Designing a minibinder against an S4 domain protein

The target is an S4 domain protein from Parvularcula bermudensis.

Target sequence: MRLPDLTTPSLRLDRWLWHARIFKTRALAARIVSQKGARVTRAGKTQKTTKPSFAIRPGDTLAIVQAQRAIILEVVALGDRRGPAREAQTLYRISDDSPATQGNGRTFPC

Starting binder, 63 residues: SRARLKYYYNRFLDFQEFIENLIESFGKRNGWSEREIDRVVDFFQRIFDRIDDLFQRLLDLLQ

A model of the two together, with the target as the first chain:
Amino acid sequence: MRLPDLTTPSLRLDRWLWHARIFKTRALAARIVSQKGARVTRAGKTQKTTKPSFAIRPGDTLAIVQAQRAIILEVVALGDRRGPAREAQTLYRISDDSPATQGNGRTFPC
Amino acid sequence: SRARLKYYYNRFLDFQEFIENLIESFGKRNGWSEREIDRVVDFFQRIFDRIDDLFQRLLDLLQ
């Protein structure tokens, strides 16, 4: 039996989305994840989940629907609470192609 | 049935959102700071997490 990896912190995806102020309520975050799914890229591997309880980690790249649009977020930190907007903004970076796609950028479909 | 379980799960999410909005409305009427409101919401979310985990296990079981 393999021991769990206790050195990597994680948090429920729906709670992280609430901490980061991506959604107003955790229930809304859970609904979006369960109904529309989310894609998580970790160490170059992408998986789709419909579980609001999916364990998100720093370094993950997350693709989800917000306000009827696909958004891509890099998870920077998990946070220990839903703080004010400035604190919430430190938990993620918007993952876009502006600096990295100067030659051949692509729109990411969702 | 899995479809029936999903129906009840969505009703549970509706209830959660109702409670979160109720706490916000009550806190604003009573002069609570956003931090105080969020702390009370977080307390209820921890309770709801136990029920959500149960729903997820049951949904997996009915695959």

All structures and binding outcomes here are computed estimates, and none has been measured.

The binder starts with two helices against an arginine-rich surface. Helix 1 lies along target residues K24 to R31, with binder L13 resting on A30 and R31. Helix 2 covers target W18 and offers acidic side chains to target R12, R15, R21, R26, K51 and R82. Each step mutates the running best, initially this design, and is compared with it.

Step 1. Problem: Say whether D14→Q with E20→D raises predicted binding. Solution: It doesn't; it lowers it. In helix 1, binder Q14 gives up the salt bridge to target R31. The shorter D20 only grazes target T25 and loses glutamate's hydrogen bonds to the backbone of target R26 and A27. Either loss could be responsible.

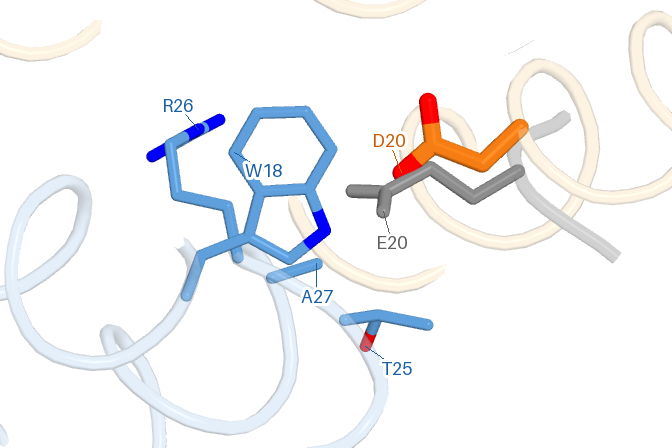
E20→D near target T25, R26 and A27, with the old side chain gray, the new one orange and target residues blue. Here and below, any dashes link polar atoms that lie close in one sampled model; a bond that most other predictions lack is treated as absent in the text.

Step 2. Problem: Is Q16→I expected to enhance or reduce affinity? Solution: It is expected to reduce it. Binder Q16, in helix 1, hydrogen-bonds to target R26. Isoleucine cannot, and its packing against target A27 apparently fails to compensate.

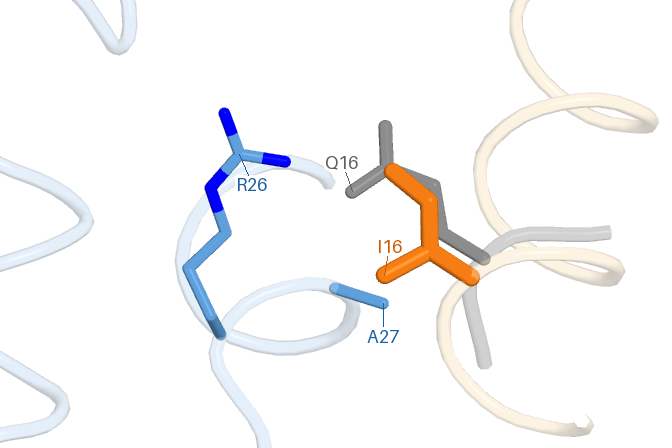
Q16→I beside target R26 and A27.

Step 3. Problem: Summarise the predicted binding consequence of D49→N with Q56→I. Solution: Greatly reduced binding. Binder D49, in helix 2, forms salt bridges with target R12, R15 and R26, whereas neutral asparagine merely rests on R12. Binder I56 gains packing on target P52. The lost charge is the likelier cause, though the mutations are not separated.

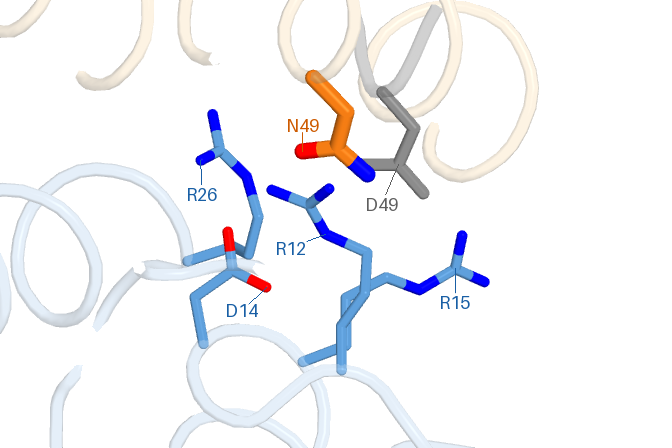
D49→N among target R12, R15 and R26.

Step 4. Problem: Say whether E17→K with R46→L raises predicted binding. Solution: It doesn't; it lowers it sharply. Binder position 17 hardly reaches the target before or after, and L46 removes a positive charge near target R15. These contacts explain little, although binder D38 also loses its packing on target W18.

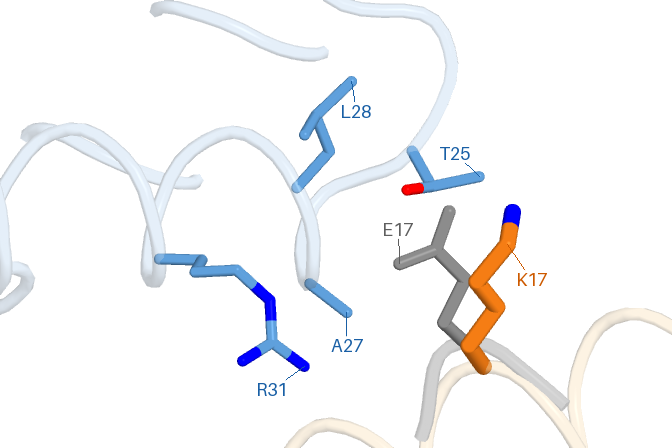
E17→K near target T25, A27 and L28.

Step 5. Problem: Is Q16→K expected to enhance or reduce affinity? Solution: It is expected to reduce it. Lysine packs on target A27 but puts a positive charge beside target R26. Like isoleucine, it forfeits the hydrogen bond to R26, suggesting that this bond matters.

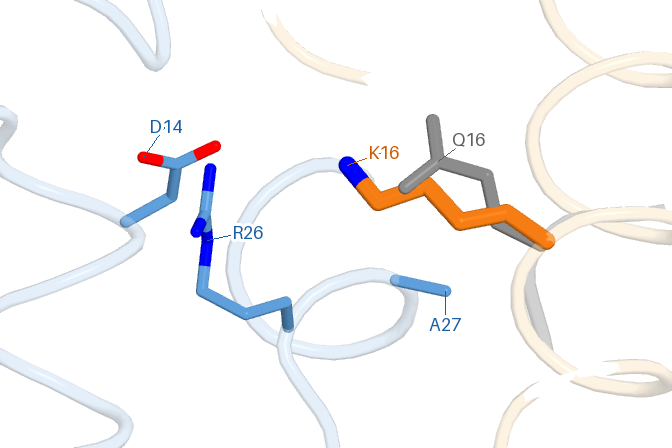
Q16→K beside target R26 and A27.

Step 6. Problem: Summarise the predicted binding consequence of E20→M. Solution: Greatly reduced binding. Binder E20 lies on target T25 and accepts hydrogen bonds from the neighbouring target backbone, a role methionine suits poorly. The variant cannot be placed reliably, so its contacts are unknown.

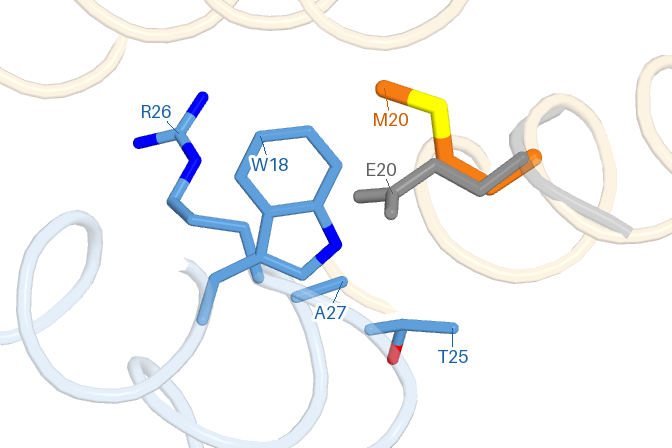
E20→M, overlaid on the earlier design's pose, near target T25, R26 and A27.

Step 7. Problem: Say whether E34→W with F48→D raises predicted binding. Solution: It doesn't; it lowers it sharply. Binder W34 loses the salt bridge to target R21 and finds no lasting partner. Binder D48 gains a bridge to target R26, but removing phenylalanine may disturb the binder's own packing. Neither mutation can be singled out.

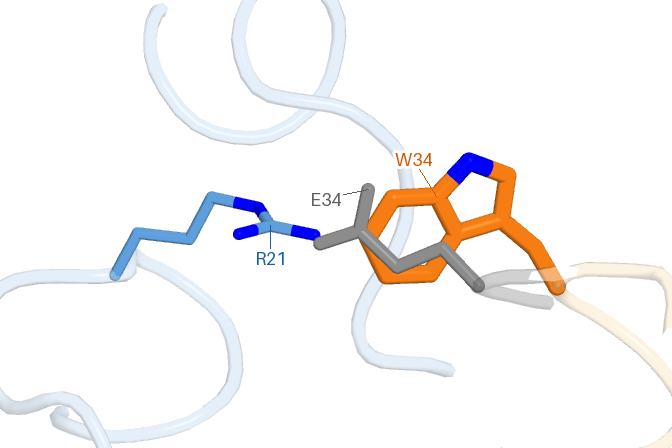
E34→W near target R21.

Step 8. Problem: Is D42→S with D49→S expected to enhance or reduce affinity? Solution: It is expected to reduce it. The two helix 2 serines hydrogen-bond to target R15 and R12, respectively, but the aspartates' salt bridges vanish, as does position 42's packing on target W18. Neutral hydrogen bonds seem a poor substitute among these arginines.

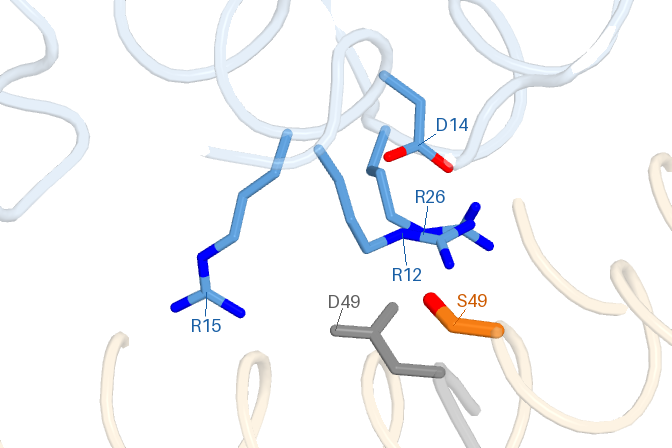
D49→S among target R12, R15 and R26.

Step 9. Problem: Summarise the predicted binding consequence of Q45→K. Solution: Greatly reduced binding. Binder Q45, in helix 2, hydrogen-bonds to target R15 and packs on target W18 and R26. No dependable arrangement emerges for the variant, but lysine between two arginines is plausibly repelled.

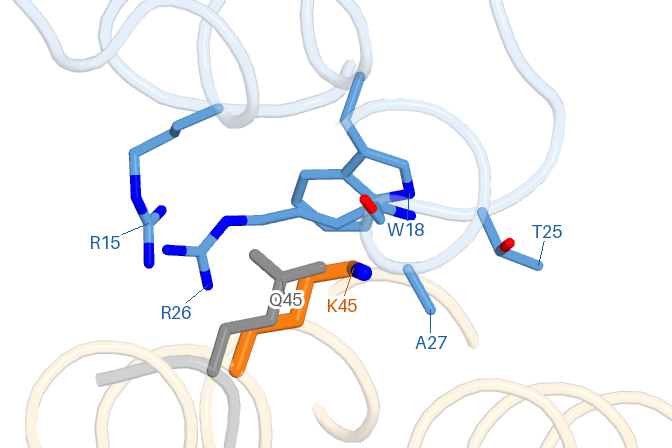
Q45→K near target R15, W18 and R26.

Step 10. Problem: Say whether E20→R raises predicted binding. Solution: It doesn't; it lowers it sharply. Arginine still rests on target T25 but cannot accept the backbone hydrogen bonds, and it adds positive charge to a basic region. Binder D38 also loses its packing on target W18 and R82.

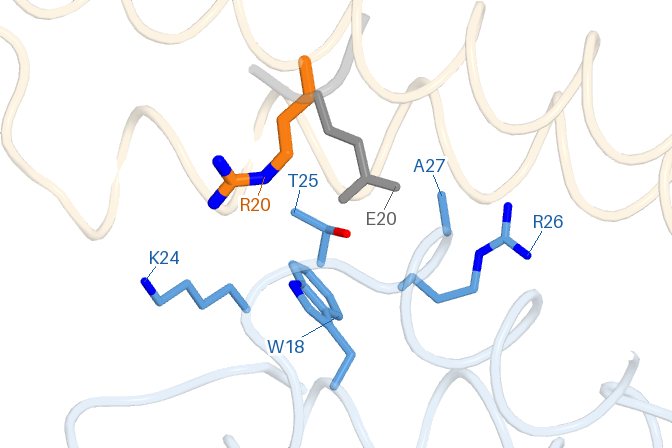
E20→R near target K24, T25, R26 and A27.

Step 11. Problem: Is N10→F expected to enhance or reduce affinity? Solution: It is expected to enhance it. Binder N10, in helix 1, only brushes target R31 and Q35. Phenylalanine packs against both and against target S34, probably helping by covering more surface. This variant becomes the running best.

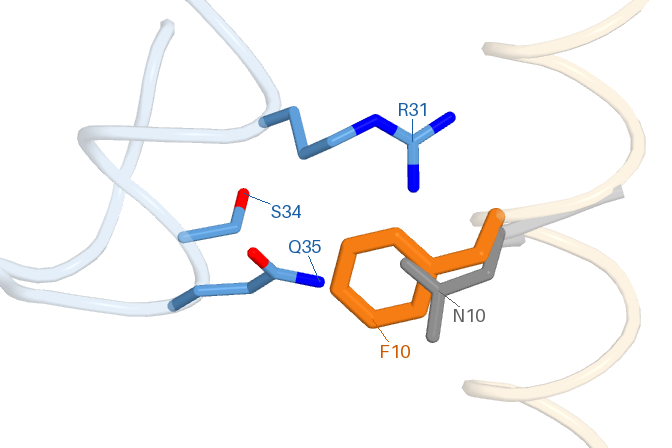
N10→F against target R31, S34 and Q35.

Step 12. Problem: Summarise the predicted binding consequence of L13→T. Solution: Greatly reduced binding. Threonine hydrogen-bonds to target R31 but loses leucine's packing on target A30 and R31. This spot appears to need nonpolar bulk.

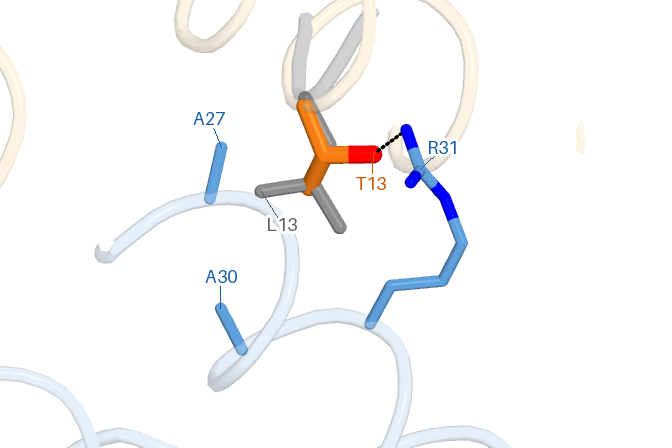
L13→T beside target A30 and R31.

Step 13. Problem: Say whether D49→E raises predicted binding. Solution: It does. Glutamate keeps the salt bridges to target R15 and R26, while the bridge to target R12 gives way to a backbone hydrogen bond. It now packs on all three arginines, so extra reach with the same charge probably helps. The running best now carries F10 and E49.

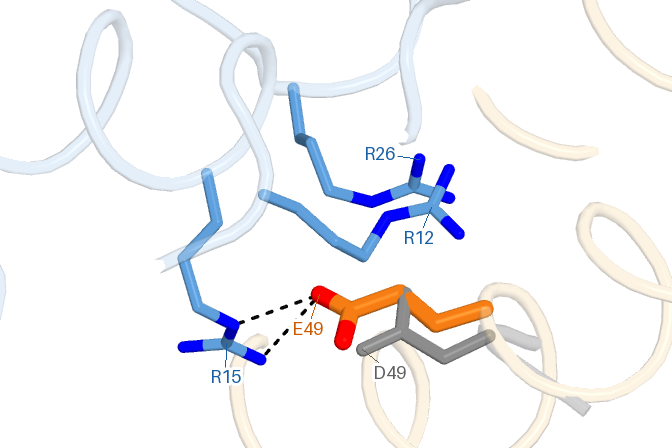
D49→E among target R12, R15 and R26.

Step 14. Problem: Is E49→Y expected to enhance or reduce affinity? Solution: It is expected to reduce it greatly. Tyrosine packs on the same three target arginines and hydrogen-bonds to R15, but forms no salt bridges. As the asparagine and serine variants suggest, this position seems to need negative charge.

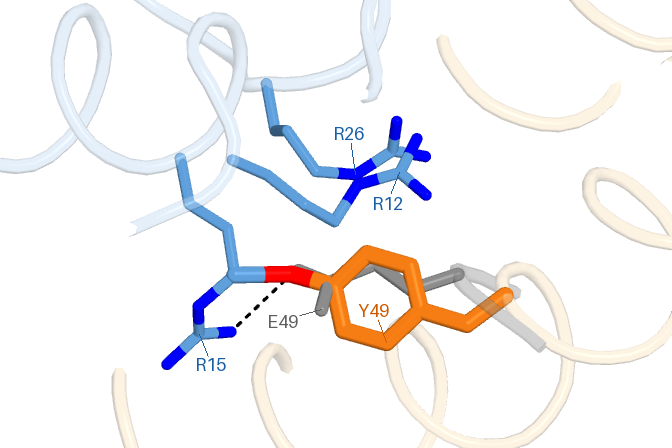
E49→Y among target R12, R15 and R26.

Step 15. Problem: Summarise the predicted binding consequence of E20→Y. Solution: Essentially unaltered binding. In the running best, binder E20 packs on target T25 but no longer holds its backbone hydrogen bonds. Tyrosine adds packing on target A27, perhaps offset by binder V41 leaving target W18. The mutation is not kept at this step.

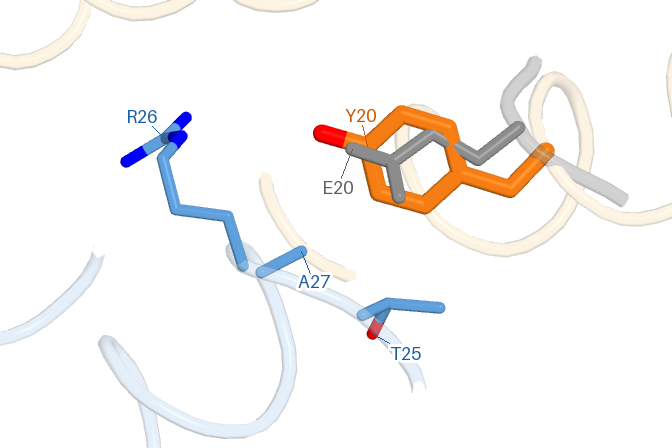
E20→Y near target T25, R26 and A27.

Step 16. Problem: Say whether L13→D raises predicted binding. Solution: It doesn't; it lowers it sharply, and the complex cannot be modelled with confidence. Despite nearby target R31, aspartate is presumably, like threonine, too small and polar to replace leucine's packing on that arginine and target A30.

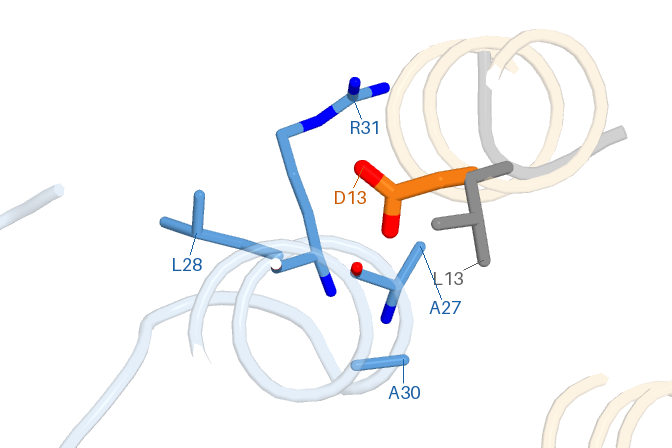
L13→D, overlaid on the earlier design's pose, near target A30 and R31.

Step 17. Problem: Is D53→R with D60→R expected to enhance or reduce affinity? Solution: It is expected to reduce it. These aspartates, late in helix 2, pair with target R12 and K51, respectively. Binder R53 finds no stable partner and binder R60 sits near the like-charged K51, so both reversals may contribute.

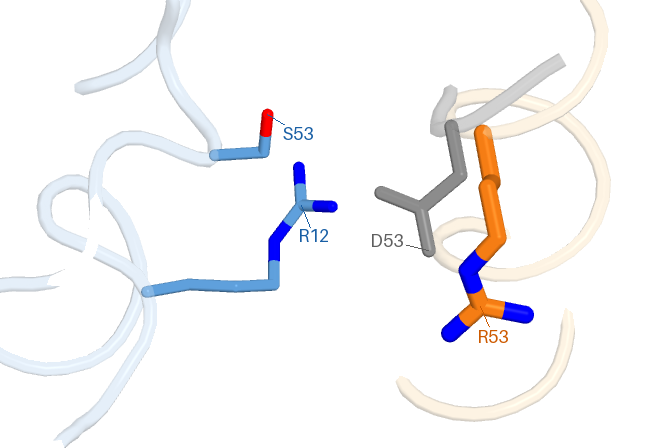
D53→R near target R12 and S53.

Step 18. Problem: Summarise the predicted binding consequence of E20→Y with Q45→D. Solution: Enhanced binding. Binder Y20 again covers target T25 and A27. Binder D45 gives up glutamine's packing on target W18 but adds a salt bridge to target R26. Since tyrosine alone made little difference, the gain probably comes from D45, possibly in concert with Y20. Both join the running best.

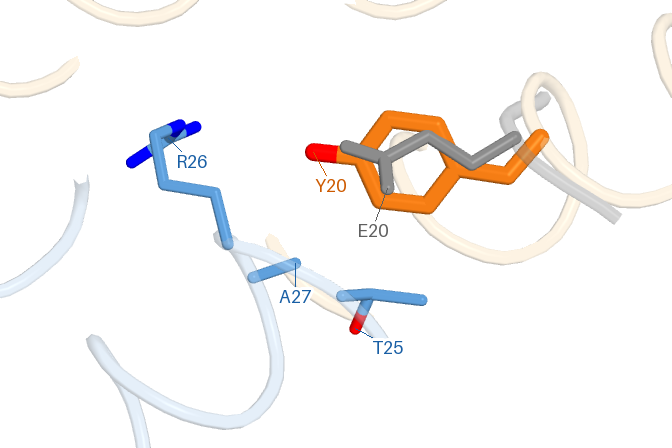
E20→Y near target T25, R26 and A27.

Step 19. Problem: Say whether F10→N raises predicted binding. Solution: It doesn't; binding is about flat. Asparagine trades packing on target S34 and Q35, and a backbone hydrogen bond with target R31, for a hydrogen bond to Q35. The ring's earlier advantage may therefore depend on the rest of the design. The running best keeps F10.

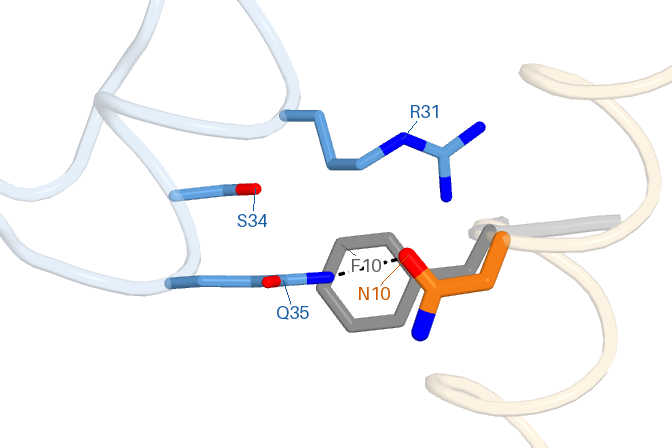
F10→N beside target R31, S34 and Q35.

The best design overall comes from step 18 and carries N10→F, E20→Y, Q45→D and D49→E. It is predicted to bind far better than the start, with a confidently modelled interface.

Final sequence: SRARLKYYYFRFLDFQEFIYNLIESFGKRNGWSEREIDRVVDFFDRIFERIDDLFQRLLDLLQ

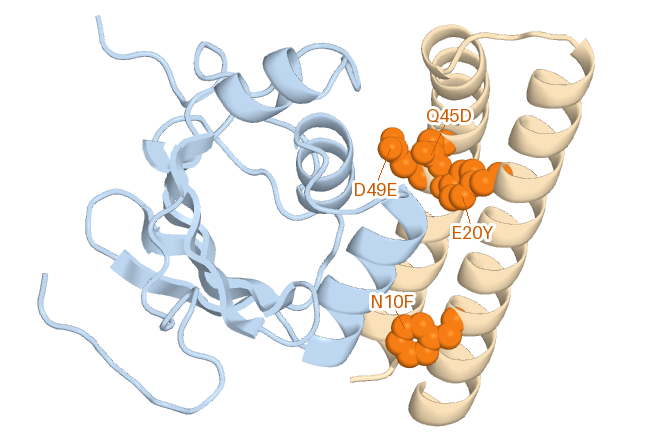
The final complex, with the target pale blue, the binder pale orange and side chains that differ from the start as orange spheres.

The predictions favor an acidic helix 2 facing the target's arginines, especially glutamate at binder position 49, bridging target R12, R15 and R26 in the final model, and aspartate at 45, facing R26. They also favor retaining binder E34, D42, D53 and D60, though these were changed only in paired mutations. Binder D38 and V41, never mutated, help cover target W18.

On helix 1, the predictions favor leucine at 13 against target A30 and R31, and glutamine at 16 to hydrogen-bond with target R26. Position 20 accepts glutamate or tyrosine over target T25, whereas methionine and arginine fare poorly. Phenylalanine at 10 helps in one background but is dispensable in the final one. The changes to avoid are small polar residues at 13, loss of charge at 49, and new positive charges facing this already basic surface.